The target was the TNase-like domain-containing protein from Candidatus Roizmanbacteria, possibly represented by a single domain.

Target sequence: MGYLVFRLYGVNAPEVKESYFEEAKAFTQNLVLGKEISFEQETNYKVDKFGRELGYVFIDGVNLNIELVKNGLAKVVLYEKRAKIKYQDELLSAEKEAKQKRLGVWK

Starting minibinder sequence: MKIEEVKSLKDLKEAMQEYVDKGDNFIVFPQEGNKLKISYSSDNPKKAKEIEELIGDALYKIMFQ

Backbone model:
């Protein structure tokens, strides 16, 4: 991970004026602050056109990208012309569960 | 650098160095391979909470915007 700009890949979280922004921010903050985190760069699309490293954040073995989706605090984003992303099956499963439970953005 | 101007982990570390230089407890950003820790503490709980909220805002911006 360096001091470069990075971004969580495969997910779209609420922006400032969107519903569940504060919840997504609080959820992320509660998992990350004061904890040791690690970043795993995506192997099939490592850097976007703006120079940002794309990947996944882990806290104690927990994938933040997946947990946001599982709680309805982010949606899965996939690009038709790109290779399958590393945690695609887990992300889609988490999204299906969040939809079934009508969590967050699926209410 | 002001914390509201942060766009990367490097920016965040630079912005938080100002608080360390003023004698506050410091943020630890050890980069060892793919691991790091982000925290801030102070003997003043209100100040510590305010700074942690600003760090949370900056991290969300880095990760999703």
């Amino acid at each position: 991970m360096g001091y470069l700009v990075f971004r969580l890949y495969g997910v779209n979280a609420p922006e400032v004026k969107e519903s569940y922004f504060e919840e997504a921010k609080a959820f992320t903050q509660n998992l990350v602050l004061g904890k040791e985190i690690s970043f795993e760069q995506e192997t099939n699309y490592k850097v976007d056109k703006f120079g940002r490293e794309l990947g996944y954040v882990f806290i104690d073995g927990v994938n933040l990208n997946i947990e946001l989706v599982k709680n309805g605090l982010a949606k899965v984003v996939l690009y038709e012309k790109r290779a399958k992303i590393k945690y695609q099956d887990e992300l889609l499963s988490a999204e299906k569960e969040a939809k079934q439970k009508r969590l967050g953005v699926w209410k | 650098m002001k914390i509201e101007e942060v766009k990367s982990l490097k920016d965040l570390k630079e912005a938080m160095q100002e608080y360390v230089d003023k004698g506050d407890n410091f943020i630890v950003f050890p980069q060892e391979g793919n691991k790091l820790k982000i925290s801030y503490s102070s003997d003043n709980p209100k100040k510590a909470k305010e700074i942690e909220e600003l760090i949370g805002d900056a991290l969300y911006k880095i990760m999703f915007q």

All structures and effects on binding described here were computed, not measured.

## Mutant 1

The binder mutations Ser8→Thr and Pro30→Asn were together favored by the calculation. In a loop, Ser8 had touched target Val5, whereas threonine, with its extra methyl group, also reached Leu4. Position 30, in the first strand, had no persistent target contact either way. Binder Gly56 and Asp57 gained hydrogen bonds to target Gln29, while binder Ile38 lost its backbone bond to target Gly34. Neither mutation could be credited alone, and both were carried forward.

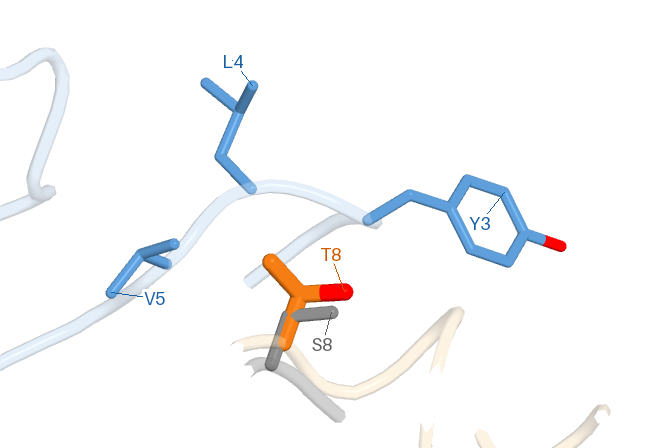
Ser8→Thr beside target Tyr3, Leu4 and Val5, with the old side chain in gray, the new one in orange and target residues in blue. These views use one predicted model apiece and draw its polar contacts as dashes; some don't hold up in repeat predictions, and the text doesn't count them.

## Mutant 2

Phe64→Ile, near the end of the second helix, was predicted to stabilize the complex. Phenylalanine had contacted target Leu8, Ala13 and Leu68, whereas isoleucine lay against Ala13 and Glu15. Binder Tyr60 also formed a hydrogen bond to the backbone of target Pro14. A smaller side chain may have let this end of the helix settle more comfortably. The mutant became the running best.

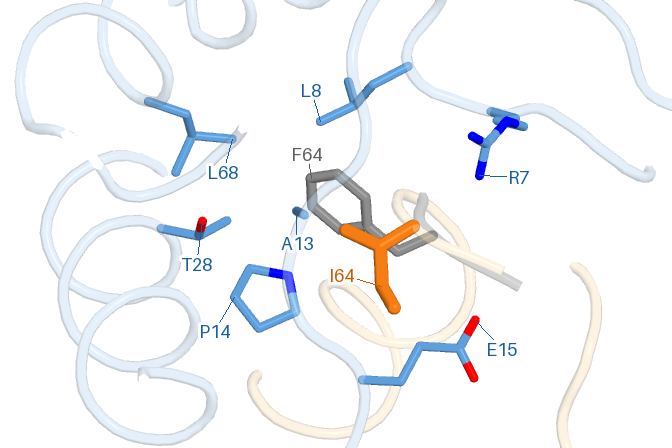
Phe64→Ile with nearby target residues, including Leu8, Ala13, Glu15 and Leu68.

## Mutant 3

With Asn34→Val, predicted binding was greatly reduced, and no reliable bound arrangement emerged. From the loop preceding the second strand, Asn34 had hydrogen-bonded to the backbone of target Phe39 through both its main chain and its side chain. Valine could not supply the side-chain bond, and its branched shape may have suited the loop poorly. Asn34 was retained.

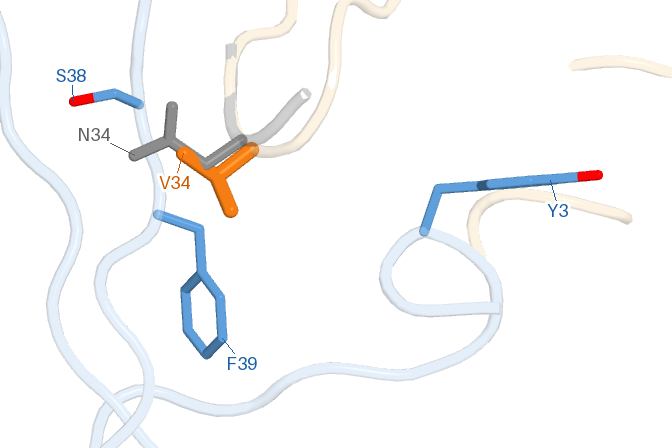
Asn34→Val near target Tyr3, Ser38 and Phe39.

## Mutant 4

Asn30→Lys was disfavored by the calculation and was dropped. Neither residue maintained contact with the target, although the bond from the binder's Gly56 backbone to target Gln29 disappeared. The local contacts did not explain the result.

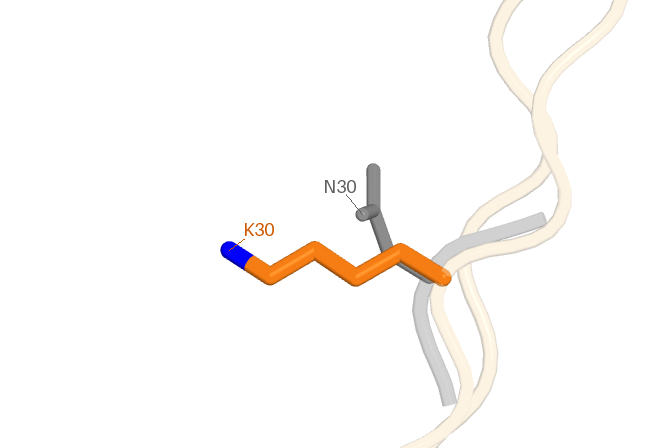
Asn30→Lys, with no target residue close enough to be drawn.

## Mutant 5

The Ile38→Leu mutant was expected to be a much weaker binder. Ile38, in the second strand, had only grazed target Gly34, and leucine formed a backbone hydrogen bond with it. However, binder Ile55, Gly56 and Ile62 lost their contacts with target Leu33, Gln29 and Phe6, respectively. Isoleucine, whose β-branching suits strands, may have helped hold the second helix in position, and it was kept.

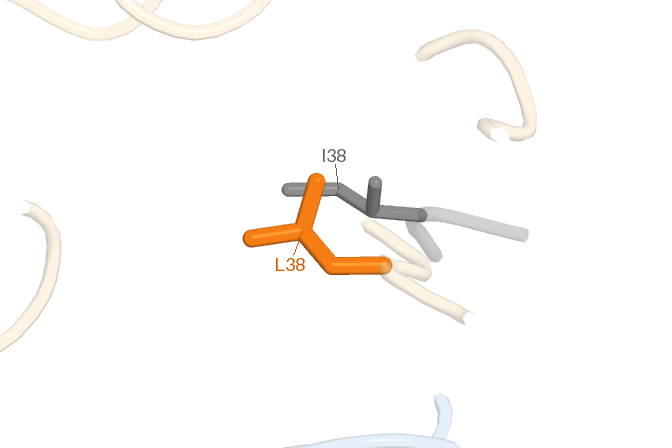
Ile38→Leu, shown without target residues because none lay close enough.

## Mutant 6

Leu36→Ala, also in the second strand, was predicted to destabilize the complex severely. Alanine preserved the backbone pairing with target Ile37 but lacked leucine's side-chain contact with it. The salt bridge from binder Lys35 to target Glu36 and both helix bonds to target Gln29 were also lost. Strand pairing apparently needed hydrophobic bulk to support it, and leucine stayed.

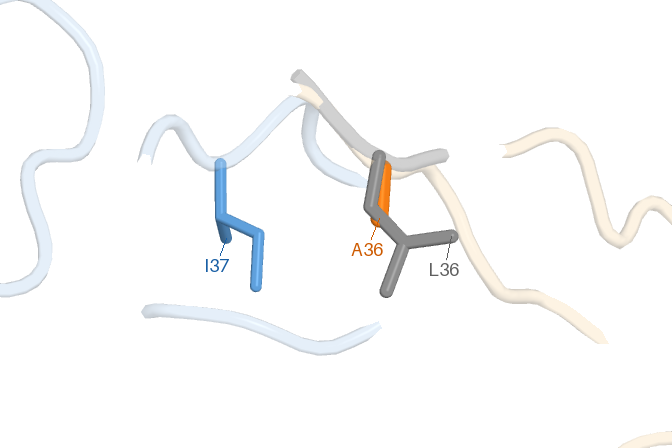
Leu36→Ala beside target Ile37.

## Mutant 7

Predicted binding was reduced by Ile62→Val in the second helix. Isoleucine had rested against target Phe6, whereas valine, one carbon smaller, only brushed Phe6 and Arg7. Binder Gly56 and Ile64 also lost contact with target Gln29 and Glu15, respectively, suggesting a less snugly seated helix. The mutation was not kept.

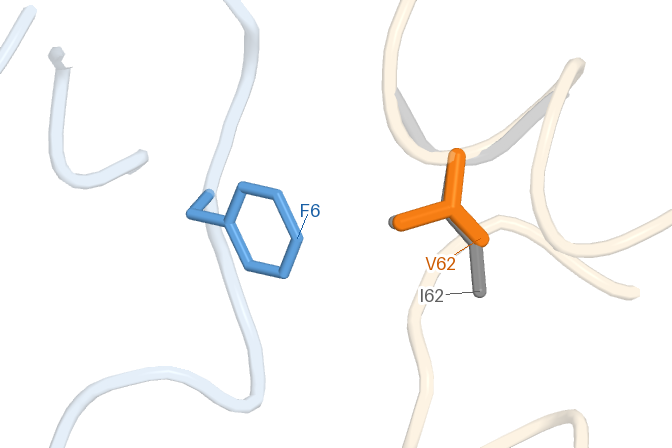
Ile62→Val next to target Phe6.

## Mutant 8

Gln31→Met, in the first strand, was predicted to be harmful. Glutamine had hydrogen-bonded to the backbone of target Met1, and methionine exchanged this for a nonpolar contact with Tyr3. Binder Lys35, Ile55 and Gly56 lost contacts as well. The new contact apparently did not offset these losses, and the running best was unchanged.

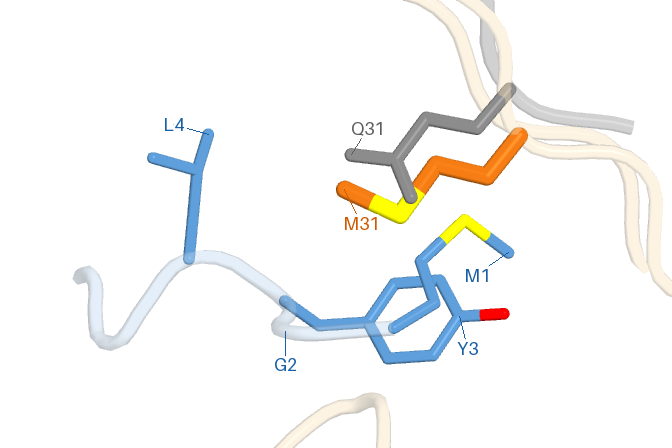
Gln31→Met near target Met1, Gly2, Tyr3 and Leu4.

## Mutant 9

Ile27→Val, Val28→Glu, Met63→Leu and Ile64→Thr together improved predicted binding. The two first-strand positions had no lasting target contact before or after. In the second helix, Leu63 kept methionine's contacts with target Phe6 and Leu8, including the backbone bond to Leu8, but no longer reached Val57. Thr64 stayed against target Ala13, left Glu15 and bonded to Arg7 through its backbone.

Elsewhere, binder Leu9 gained target Leu4 and Phe39, binder Leu36 shifted from target Ile37 to Phe39, and binder Ile62 loosened from target Phe6. Closer packing around Phe39 may have helped, but the individual contributions were not separable. All four mutations were carried forward.

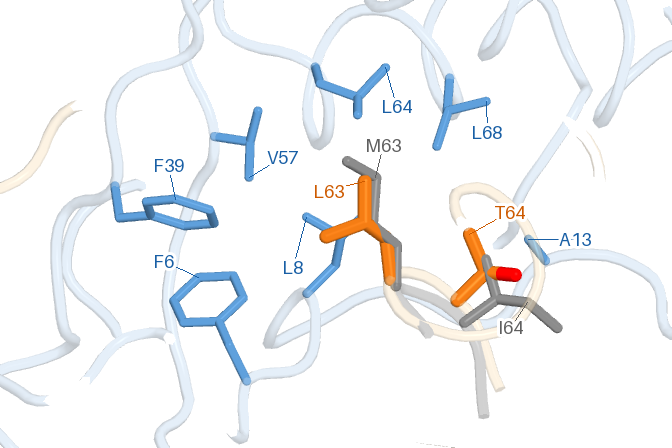
Met63→Leu and Ile64→Thr among target residues including Phe6, Leu8, Ala13 and Val57.

## Mutant 10

The calculation disfavored Gln65→Tyr at the binder's C-terminus. Glutamine had touched target Glu15, bonded to the Pro14 backbone through its side chain, and bonded to Arg7 and Arg52 through its own backbone. Tyrosine kept only the Arg7 bond. A flexible amide probably fitted this polar site better than a bulky ring, and Gln65 remained.

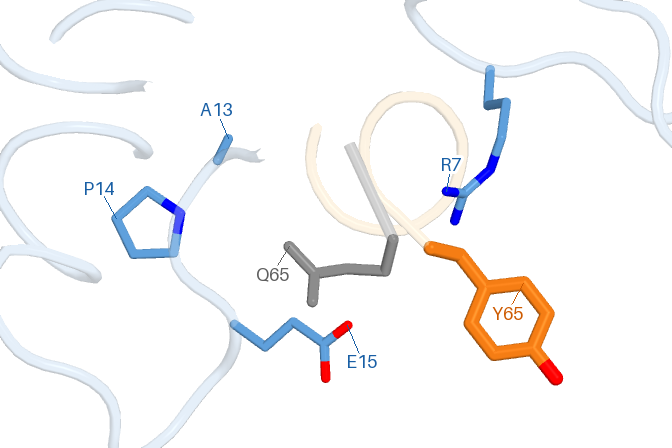
Gln65→Tyr near target Arg7, Ala13, Pro14 and Glu15.

## Mutant 11

Glu52→Ile and Ile62→Met, both in the second helix, were jointly predicted to be very harmful. Ile52 lay against target Leu33, which glutamate had scarcely reached, while position 62 remained only loosely in touch with target Phe6. Binder Leu9 lost both its packing and its backbone bond with target Leu4. The added hydrophobic contact may have come at the cost of fit elsewhere. Neither mutation could be blamed alone, and both were discarded.

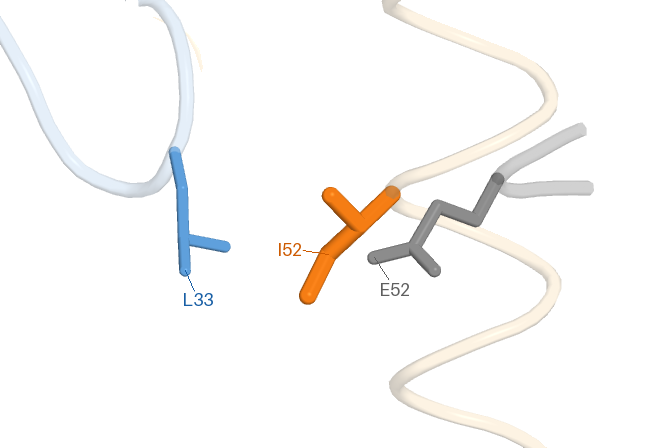
Glu52→Ile beside target Leu33.

## Mutant 12

Ala15→Leu, in the first helix, gave a mutant expected to be a stronger binder. Neither side chain made sustained contact with the target, but binder Leu59 in the second helix gained a contact with target Val32. The effect was presumably indirect, perhaps through packing within the binder. This mutant became the running best.

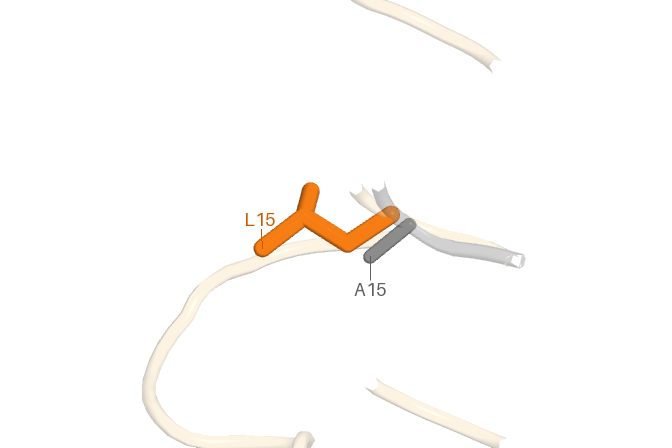
Ala15→Leu, with no target residue near enough to appear.

## Mutant 13

Ile55→Tyr was strongly disfavored by the calculation. Both side chains reached target Leu33 from the second helix. With tyrosine, however, binder Leu9 lost target Phe39, and binder Lys35 lost its Glu36 salt bridge and Ser38 contact on the target. The larger ring may have displaced the binder along the target's strand, so isoleucine was retained.

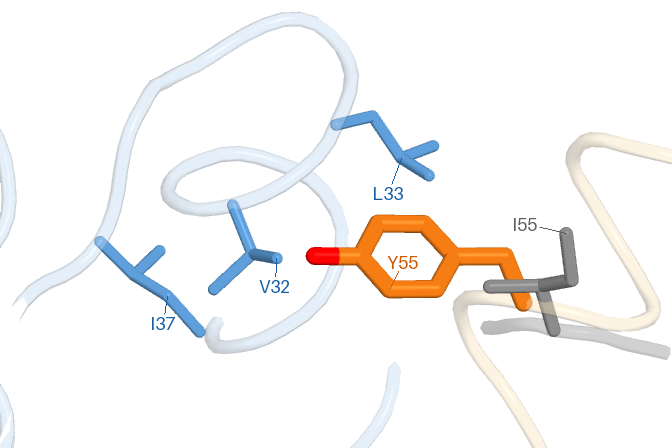
Ile55→Tyr with target Val32, Leu33 and Ile37.

## Mutant 14

Combining Gln31→Arg, Ile38→Leu, Leu59→Phe and Gln65→Ile sharply reduced predicted binding. Arg31 formed a salt bridge with target Glu53, Leu38 engaged target Gly34 and Ile37, and Phe59 extended beyond target Val32 to Ile37 and Phe39. Against these gains, Ile65 lacked glutamine's contact with target Glu15, and binder Ile55, Gly56 and Tyr60 each lost a contact. Ile38→Leu had been strongly disfavored alone and plausibly contributed here. None of the four was kept.

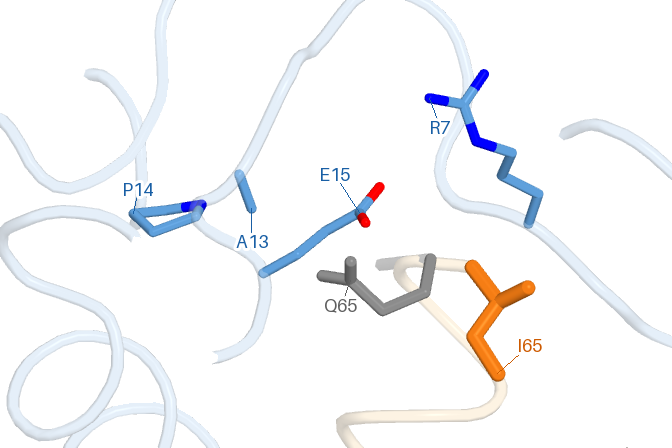
Gln65→Ile near target Arg7, Ala13, Pro14 and Glu15.

## Mutant 15

Leu59→Asp with Tyr60→Phe was predicted to destabilize the complex greatly, and the binder could not be placed with any certainty. Leu59 had covered target Val32. Tyr60 had nestled among target Ala13, Phe21, Ala24, Lys25 and Thr28, with its hydroxyl bonded to the Pro14 backbone. Either introducing charge at a nonpolar patch or removing that hydroxyl could have been responsible. The pair was rejected.

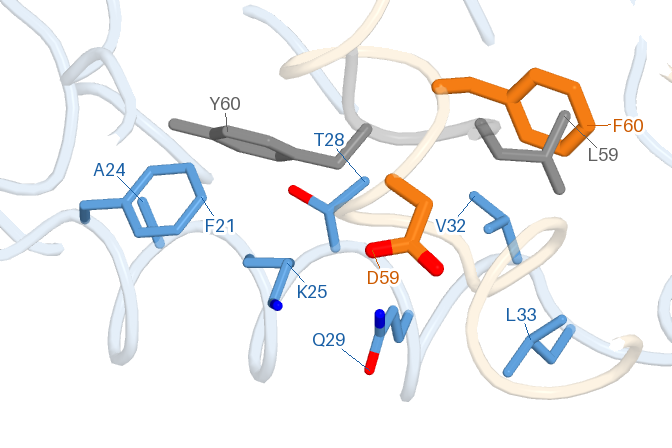
Leu59→Asp and Tyr60→Phe laid onto the earlier design's pose, near target Phe21, Lys25, Thr28 and Val32.

## Mutant 16

For Leu63→Pro with Thr64→Tyr, predicted binding was far lower, and the calculation found no dependable binding mode. Leu63 had contacted target Phe6 and Leu8, and Thr64 had contacted Arg7 and Ala13. Proline, which lacks an amide hydrogen and distorts helices, may have broken the backbone bond to target Leu8, while tyrosine may have crowded the site. These effects were not separated, and neither mutation was adopted.

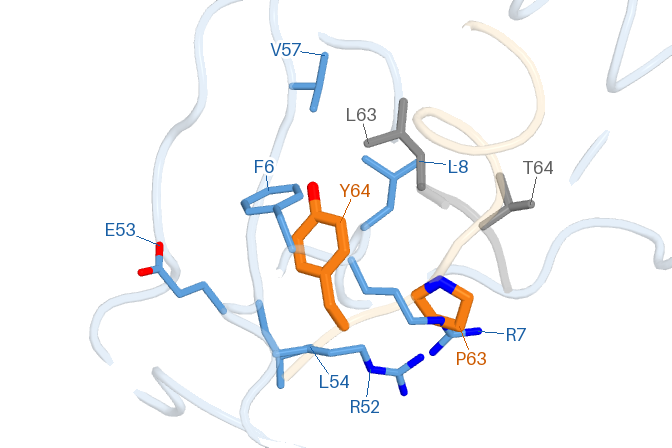
Leu63→Pro and Thr64→Tyr laid onto the earlier design's pose, near target Phe6, Arg7, Leu8 and Arg52.

## Mutant 17

A weaker binder was expected from Phe29→Ile and Gln31→Lys in the first strand. Position 29 had no regular target contact in either form, and Lys31 lay against target Leu4, which glutamine had only skimmed. Binder Leu9 and Leu36 both lost target Phe39, possibly reflecting altered packing within the binder. The running best stood.

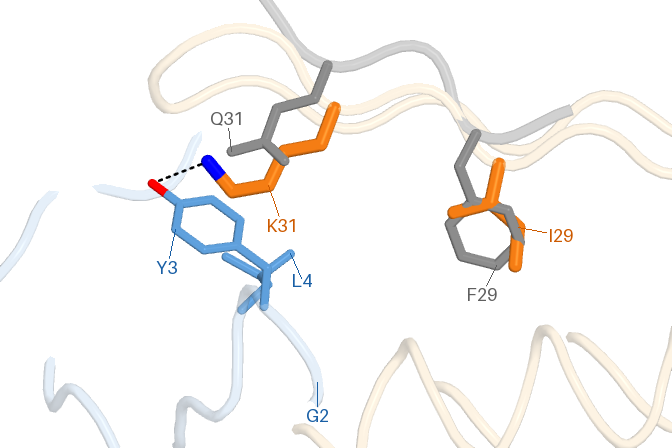
Phe29→Ile and Gln31→Lys with target Gly2, Tyr3 and Leu4.

## Mutant 18

Lys13→Met and Gly56→Gln were together predicted to be highly harmful. In the first helix, Met13 just reached target Leu4, whereas lysine had held no stable contact. Gln56 replaced glycine's backbone bond to target Gln29 with side-chain contacts to that residue, while binder Ile55 and Asp57 lost target Leu33 and Gln29, respectively. A side chain at 56 may have pushed the second helix away, although it was not tested alone. Both mutations were dropped.

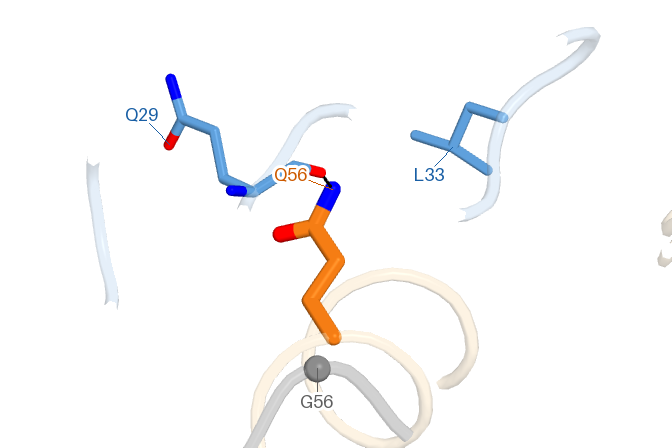
Gly56→Gln beside target Gln29 and Leu33.

## Mutant 19

The calculation heavily disfavored Glu52→Asp with Leu63→Ile. Asp52 gained a backbone bond to target Gln29, and Ile63 reproduced leucine's contacts with target Phe6 and Leu8. Binder Leu9 and Leu36 lost target Phe39, and binder Lys35 lost target Ser38. Both new residues favor helices less than those they replaced, but the contacts did not clearly explain so large an effect. Neither was retained.

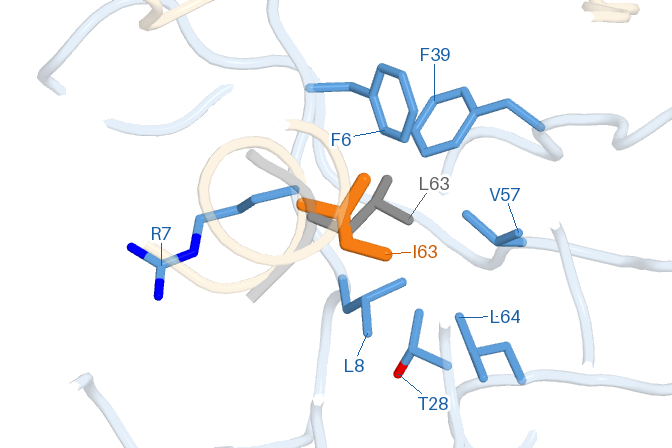
Leu63→Ile among target residues including Phe6, Leu8, Phe39 and Val57.

## Overall best design

Mutant 12 was the best overall, with a confidently modelled interface and much better predicted binding than the start. It carried Ser8→Thr, Ala15→Leu, Ile27→Val, Val28→Glu, Pro30→Asn, Met63→Leu and Phe64→Thr.

Final sequence: MKIEEVKTLKDLKELMQEYVDKGDNFVEFNQEGNKLKISYSSDNPKKAKEIEELIGDALYKILTQ

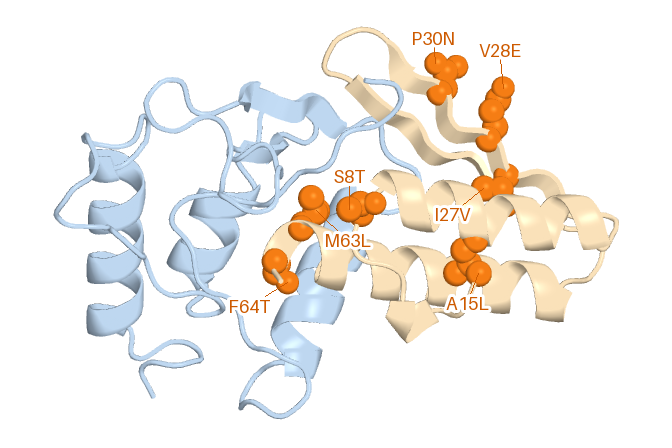
The final complex, with the target in pale blue, the binder in pale orange and side chains that differ from the start as orange spheres.

The predictions favored a binder that paired with the target's Ile37–Phe39 strand. This involved the amide of binder Asn34, a salt bridge from binder Lys35 to target Glu36, and hydrophobic support from binder Leu9 and Leu36 around target Phe39. Isoleucine was preferred at binder positions 38 and 62 despite little direct contact.

Along the binder's second helix, the favored pattern placed aliphatic Ile55, Leu59 and Leu63 against target Leu33, Val32 and Phe6/Leu8, respectively. Binder Gly56 lay close to target Gln29, Asp57 paired with target Lys25, and Tyr60 supplied both a ring for packing and a hydroxyl for target Pro14. A compact residue at 64 and glutamine at 65 suited the binder's end.

The predictions argued against valine at 34, smaller side chains at 36 or 62, leucine at 38, lysine at 30, methionine at 31 and tyrosine at 55 or 65. Charge at 59, loss of the Tyr60 hydroxyl, bulk at 56 and proline at 63 were disfavored only in combinations. New local contacts were generally not favored when they came at the expense of the established strand and helix contacts.